Side-chain recognition in a minibinder for a four helix bundle protein

The target is a four helix bundle protein from the Patescibacteria group.

Target sequence: MNVIHTIKQVYSALYQTGNKLTKRDKLGIHAQIENIALEIMSDIINASISNKILKQTYLEHSRTSLEILKHLVRTEYELKIIDQKTYIRIEGLLIETSKQINGWLKYITQNPTK

Starting minibinder sequence: DSNMTKEERREEIIEELEDIGLELVELYSIVDEADNKEPSEELEEAADKLVEKLFKVEDAHDALL

The predicted pose of the binder on its target:
Amino acid sequence: MNVIHTIKQVYSALYQTGNKLTKRDKLGIHAQIENIALEIMSDIINASISNKILKQTYLEHSRTSLEILKHLVRTEYELKIIDQKTYIRIEGLLIETSKQINGWLKYITQNPTK
Amino acid sequence: DSNMTKEERREEIIEELEDIGLELVELYSIVDEADNKEPSEELEEAADKLVEKLFKVEDAHDALL
């Protein structure tokens, strides 16, 4: 599934970024960012194996978590914890993930019997 | 209220964010390729402008929440 691949790319980029941070940032804001990314991955996987009602609930939760994640990553950039190249990479992947989740939610709401 | 509904505005902003997301992905691959060569003021300025555009659109999205 394309969105599972995309969220794994997000986590991989975040993990690589964490290796370059100070201990304070790696164990602080960046640890929270990594945890939210894993939570989104869990939501996506749960959605893929769940009935329509639970599927929608998981996808809506992941969408909310993605908005939080985008704000935290922007905060890392604004605090100069990550550089612009890193911000561009991660934010591009986050927006792609968001687009895929929104597309999945639209499909579910337009096809009520699935 | 004679204009676009809140939902219609939100949808337009989401579409704009998705377009910016594509631009970010494309820009990253150019920036990543250039890291081992000559830095470019044009490339750095393009990155600055795209991030500035992203922030404006994100701020507009947040204002609708």
């Amino acid at each position: 599934m394309n969105v599972i691949h995309t969220i794994k790319q997000v986590y991989s980029a975040l993990y690589q970024t964490g290796n370059k941070l100070t201990k304070r940032d790696k164990l602080g804001i960046h640890a929270q960012i990594e945890n939210i990314a894993l939570e989104i991955m869990s939501d996506i996987i749960n959605a893929s194996i769940s009935n329509k009602i639970l599927k929608q609930t998981y996808l809506e939760h992941s969408r909310t978590s993605l908005e939080i994640l985008k704000h935290l990553v922007r905060t890392e950039y604004e605090l100069k914890i990550i550089d612009q190249k890193t911000y561009i990479r991660i934010e591009g992947l986050l927006i792609e993930t968001s687009k895929q989740i929104n597309g999945w939610l639209k499909y579910i709401t337009q096809n009520p019997t699935k | 209220d004679s204009n676009m509904t809140k939902e219609e505005r939100r949808e337009e902003i989401i579409e704009e964010l998705e377009d910016i997301g594509l631009e970010l992905v494309e820009l990253y691959s150019i920036v990543d390729e250039a890291d081992n060569k000559e830095p470019s003021e044009e490339l750095e300025e393009a990155a600055d402008k795209l991030v500035e555009k992203l922030f404006k659109v994100e701020d507009a999205h947040d204002a609708l929440l």

All structures and binding outcomes described here are computational predictions, and none has been measured.

The first trial makes the mutation V25I in the binder's first helix, and the variant is expected to surpass the starting design in binding the target. V25 packs against the target's G92. Isoleucine keeps that contact and also reaches the target's E96. Because glycine has no side chain, it plausibly leaves room on the target helix for isoleucine's extra methyl group. V25I is carried forward, and this variant becomes the parent, the best design so far and the basis for further mutation.

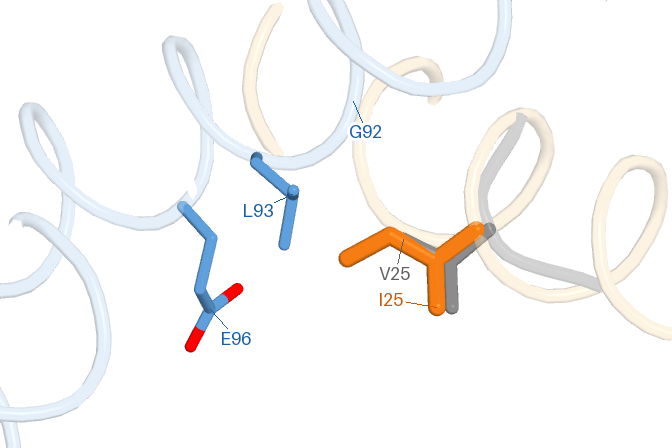
V25I with target residues G92, L93 and E96, showing the old side chain in gray, the new one in orange and the target's residues in blue. Here and below, any dashes link polar atoms that lie close in one sampled model; the text goes by what most predictions agree on, which may be fewer bonds.

Once D48P is in the sequence, predicted affinity is far lower. D48, in the binder's second helix, forms a hydrogen bond with the target's Q84, whereas proline only grazes that residue. Proline also lacks the backbone NH that a helix uses for its own hydrogen bonds, so the large loss may reflect a disturbed helix as well as the missing contact. The parent keeps D48.

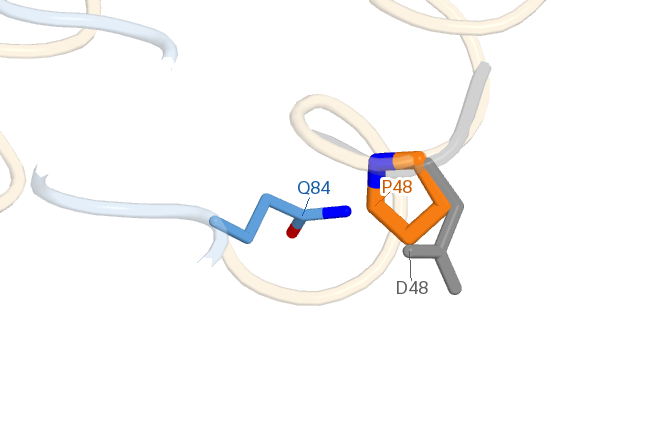
D48P with target residue Q84.

Introducing E44Q, one turn earlier on the same helix, leaves predicted affinity about unchanged. The binder's E44 makes only marginal contact with the target's Q84, and glutamine forms a hydrogen bond with it. A polar group near solvent gives up bonds to water when it bonds to a partner, which may be why the new contact brings no evident gain. The mutation is not kept.

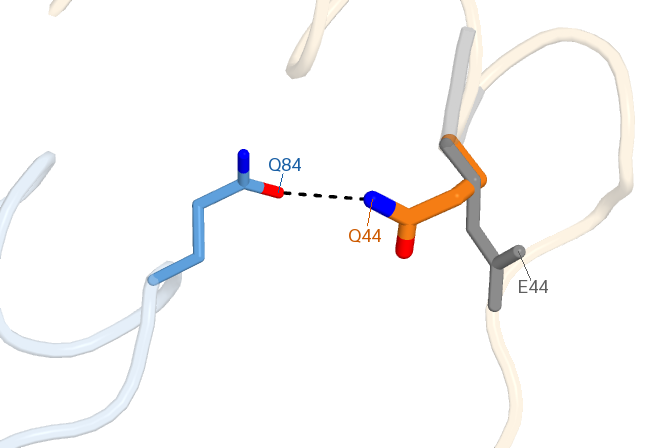
E44Q with target residue Q84.

L17E, in the first helix, is predicted to leave the binder about as potent as the parent. Leucine lies just within reach of the target's I95. Glutamate packs against I95 and forms a salt bridge with the target's K70, but it also comes close to the like-charged E67. Attraction and repulsion may roughly cancel on this mixed patch of the target. L17 stays.

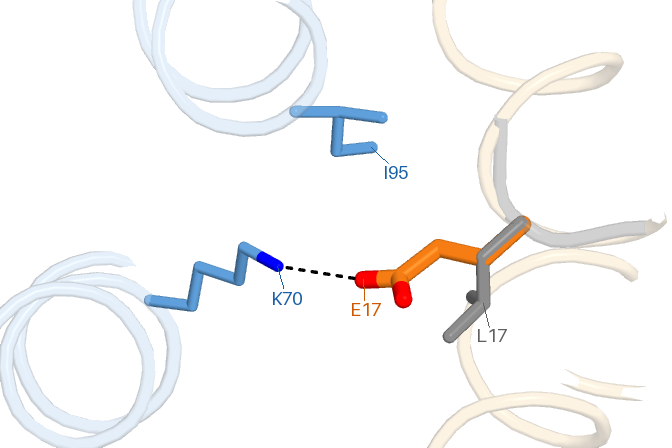
L17E with target residues K70 and I95.

The Y28F variant is computed to be neither clearly stronger nor weaker than the parent. Both rings, carried on the binder's first helix, rest against the target's K85 and R89, whose long side chains offer nonpolar surface beneath their charged tips. Removing the hydroxyl leaves those contacts in place, which suggests that the ring does most of the work in this parent. Tyrosine is retained.

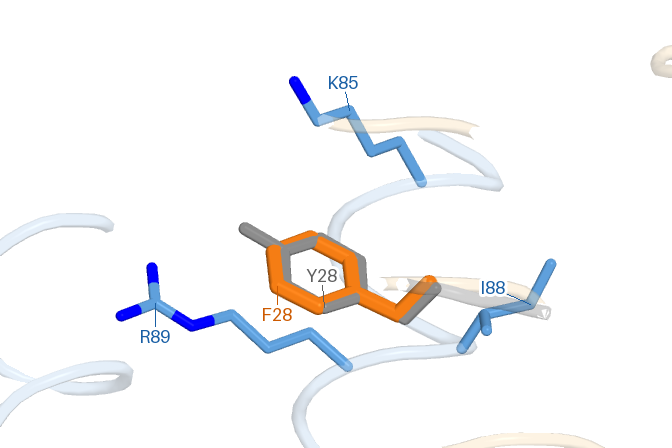
Y28F with target residues K85, I88 and R89.

Variant D32G is predicted to lower affinity. D32, a turn further along the first helix, forms a salt bridge with the target's K85, while glycine has no lasting contact with the target. The loss of the charge pair is a likely cause, and glycine's poor helix propensity may add to it. The parent is unchanged.

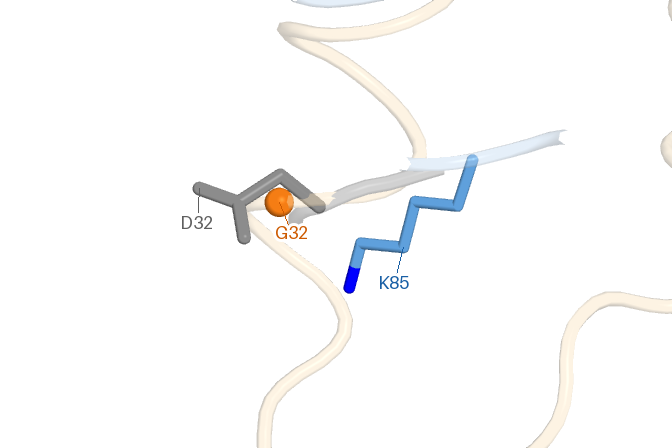
D32G with target residue K85.

Given E18V, the variant is expected to fall far short of the parent. At this first-helix position, glutamate and valine both pack against the target's K99, so the contacts alone do not explain the size of the loss. One possibility is that a short, branched, neutral side chain is a poor substitute for a flexible acid beside a lysine. E18 is kept.

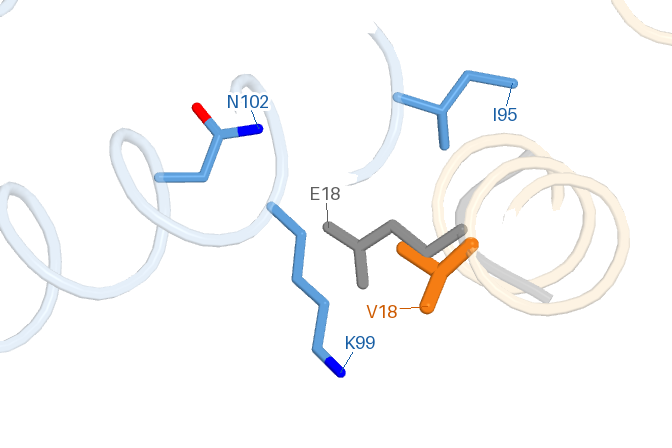
E18V with target residues I95, K99 and N102.

With L24F in the first helix, modelled affinity is lower. Phenylalanine packs against the same target residues as leucine, I88, E91 and G92, and the binder's L54 gains a contact with the target's I95. Nothing in these contacts accounts for the decline. The rigid ring may simply fit less comfortably than leucine, and the mutation is discarded.

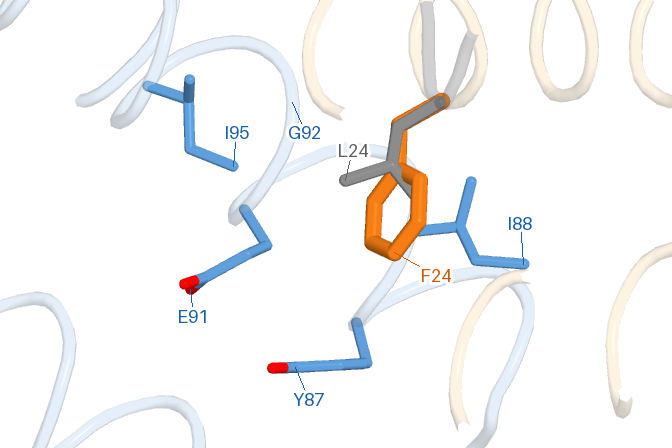
L24F with target residues Y87, I88, E91, G92 and I95.

Introducing D48N has little effect on predicted affinity. Asparagine preserves the hydrogen bond from the binder's second helix to the target's Q84, and the binder's D32 adds packing against the target's K85. The negative charge at position 48 therefore seems dispensable, as suits a neutral partner. Taken with D48P, this points to a need for a polar residue that a helix can accommodate. The parent retains aspartate.

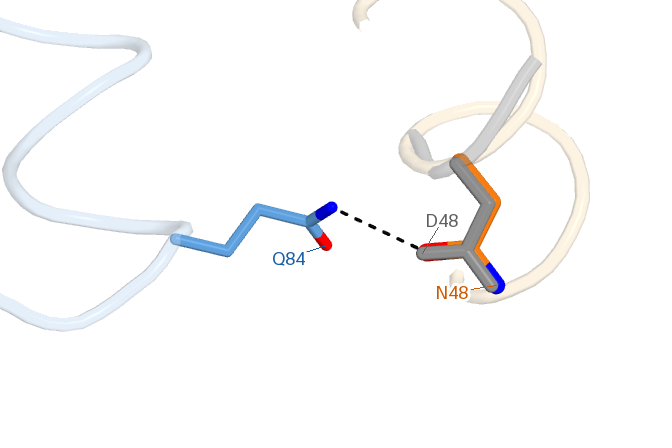
D48N with target residue Q84.

L17F is predicted to make the binder far less potent than the parent. Like leucine, phenylalanine only brushes the target's I95, so the larger side chain gains no useful packing. The contacts do not show why the penalty is so large, although the position may have difficulty housing an aromatic ring. Leucine remains.

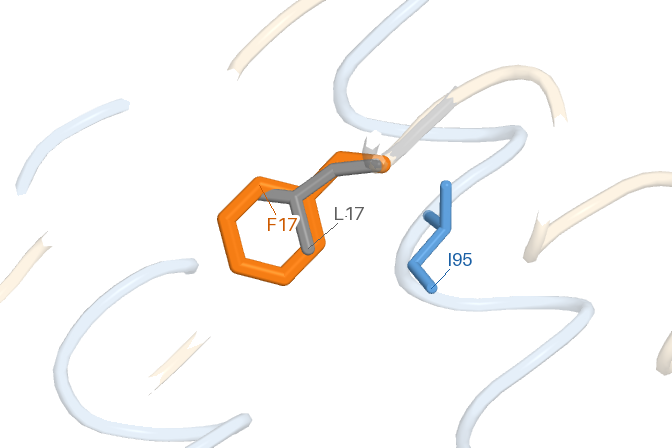
L17F with target residue I95.

The D32Y variant is modelled as a weaker binder than the parent. Tyrosine packs against the target's K85 but cannot replace aspartate's salt bridge, and the binder's neighbouring V31 loses its own contact with that lysine. Both a very small and a large neutral residue have now fared worse at position 32, which suggests that the negative charge matters. The mutation is dropped.

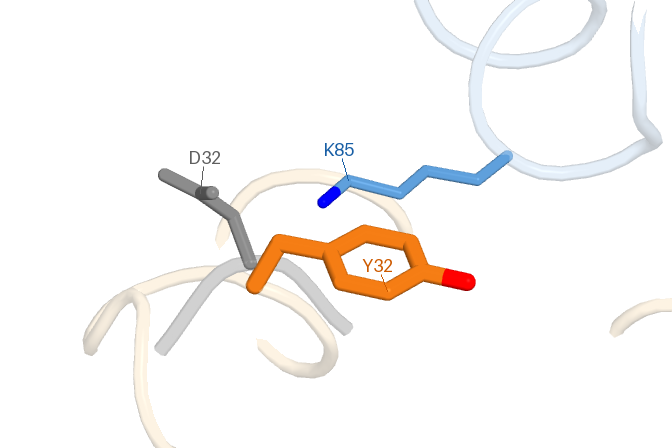
D32Y with target residue K85.

Variant D62S is predicted to preserve affinity. Near the end of the binder's second helix, D62 forms a hydrogen bond with the target's H71, which the shorter serine scarcely reaches. Elsewhere, the binder's D32 picks up packing against the target's K85. The bond to H71 appears to contribute little, or its loss is offset. With no gain, the parent keeps D62.

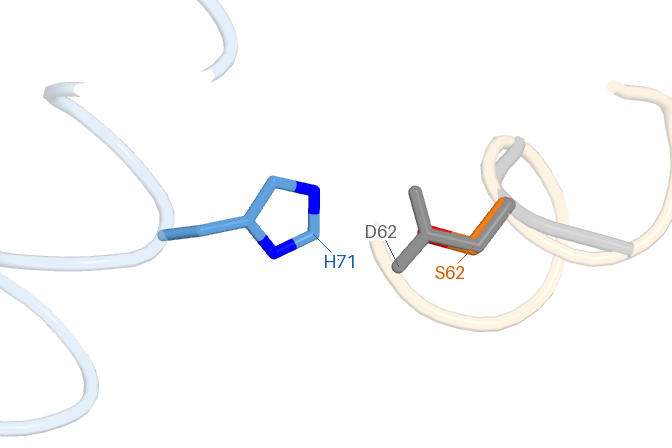
D62S with target residue H71.

Given L17Y, the variant is expected to bind less well than the parent. Tyrosine packs against the target's K70 and I95, making more contact than leucine does, so the decline is not evident from the contacts. Both aromatic residues tried at position 17 fare worse, while glutamate is tolerated, which suggests a preference for a slimmer, more flexible side chain. L17 again stays.

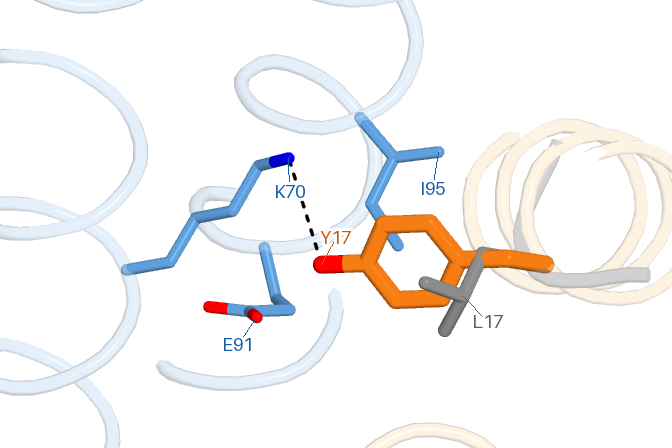
L17Y with target residues K70, E91 and I95.

Once G21K is in the first helix, predicted affinity is about the same. Glycine makes only faint contact with the target's G92 and I95, whereas lysine packs against I95. Other contacts rearrange. The binder's E15 forms a salt bridge with the target's K106, and the binder's E18 leaves K99 to pair with K70, close to the like-charged E67. Meanwhile the binder's L24 loses its packing on I88 and E91. These gains and losses seem to balance, and the mutation is not adopted.

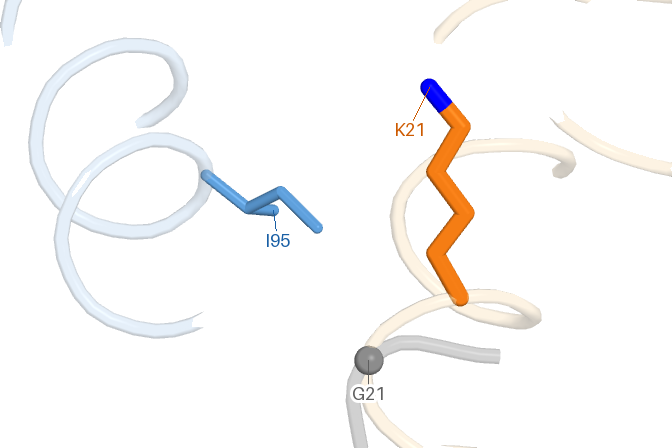
G21K with target residue I95, with the old binder laid onto the new pose.

Introducing D32E increases predicted affinity. Glutamate keeps the salt bridge with the target's K85 and, being one methylene longer, also packs against it. Further along the interface, the binder's E18 gains packing on the target's I95 and S98 and a hydrogen bond to S98, while the binder's L24 loses contact with I88, E91 and G92. The benefit may come from the local fit, from this redistribution of contacts, or from both. It agrees with the preference for an acid suggested by D32G and D32Y. The mutation is carried forward, making V25I/D32E the parent.

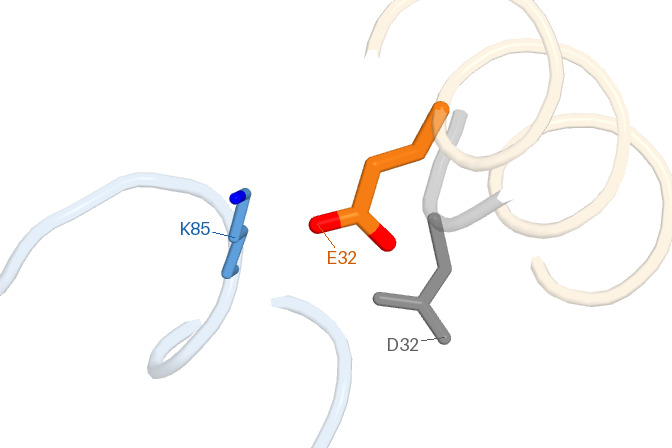
D32E with target residue K85, with the old binder laid onto the new pose.

E58Q, in the second helix, is predicted to make the binder less potent than this new parent. E58 packs against the target's E91 despite their like charges. Glutamine removes that repulsion and forms hydrogen bonds with the target's R74 and E91, which looks favorable locally. However, the binder shifts on the target, so that its L24 regains I88, E91 and G92 while its E18 loses I95 and S98. The shift reverses contact changes that came with D32E and may outweigh the new bonds. E58 is retained.

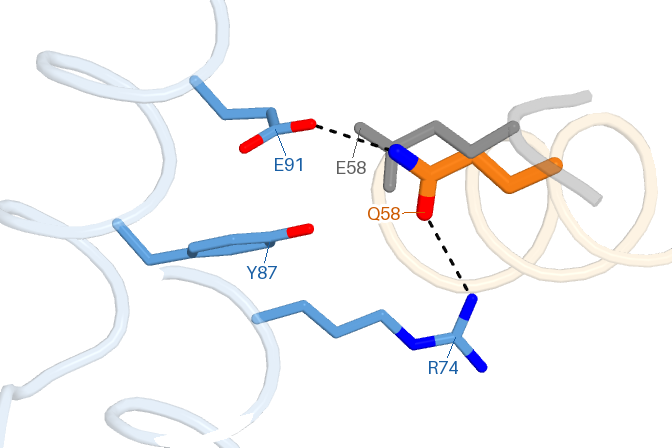
E58Q with target residues R74, Y87 and E91.

The best design overall is V25I/D32E, which is predicted to bind far better than the starting design and has a confidently modelled interface.

Final sequence: DSNMTKEERREEIIEELEDIGLELIELYSIVEEADNKEPSEELEEAADKLVEKLFKVEDAHDALL

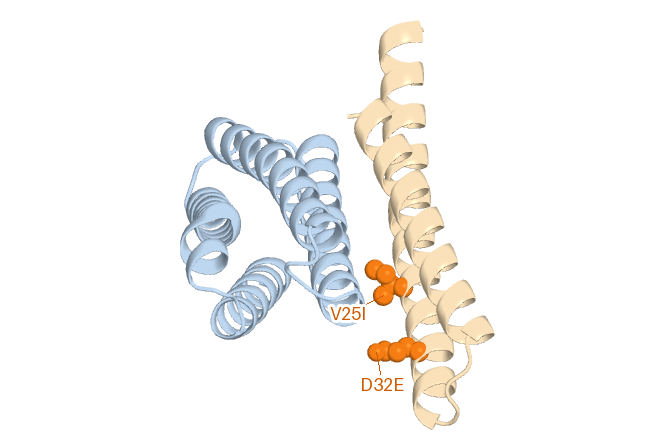
The whole final complex, with the target in pale blue, the binder in pale orange and the side chains that differ from the start as orange spheres.

Against this target, the predictions favor two helices that combine nonpolar packing with acids placed opposite basic residues. In the final model, the binder's L22 lies against the target's G92, I95 and K99. The binder's I25 now packs on I88 and E91, and its Y28 on Q84 and I88, with a hydrogen bond to Q84. From the second helix, V51, L54 and F55 together cover the target's R74, Y77, Q84, Y87, I88 and E91. Among these packing positions, the trials favor isoleucine over valine at 25 and, before D32E, accept either tyrosine or phenylalanine at 28. The others were not varied.

The predictions also favor an acid at binder position 32, preferably glutamate, opposite the target's K85, and glutamate at 18, beside the target's I95, S98, K99 and N102. Position 48 suits aspartate or asparagine, either of which bonds to Q84, and position 58 does better with glutamate than glutamine despite the nearby E91. The binder's D19 and D59 form salt bridges with the target's K99 and R74, though neither was tested. The changes tried at binder positions 21, 44 and 62 make little difference.

The predictions disfavor aromatic residues at binder position 17, phenylalanine at 24, valine at 18, glycine or tyrosine at 32, and proline at 48. An added contact does not by itself signal higher predicted affinity, and both favored mutations lengthen a side chain by a single carbon while preserving its chemistry.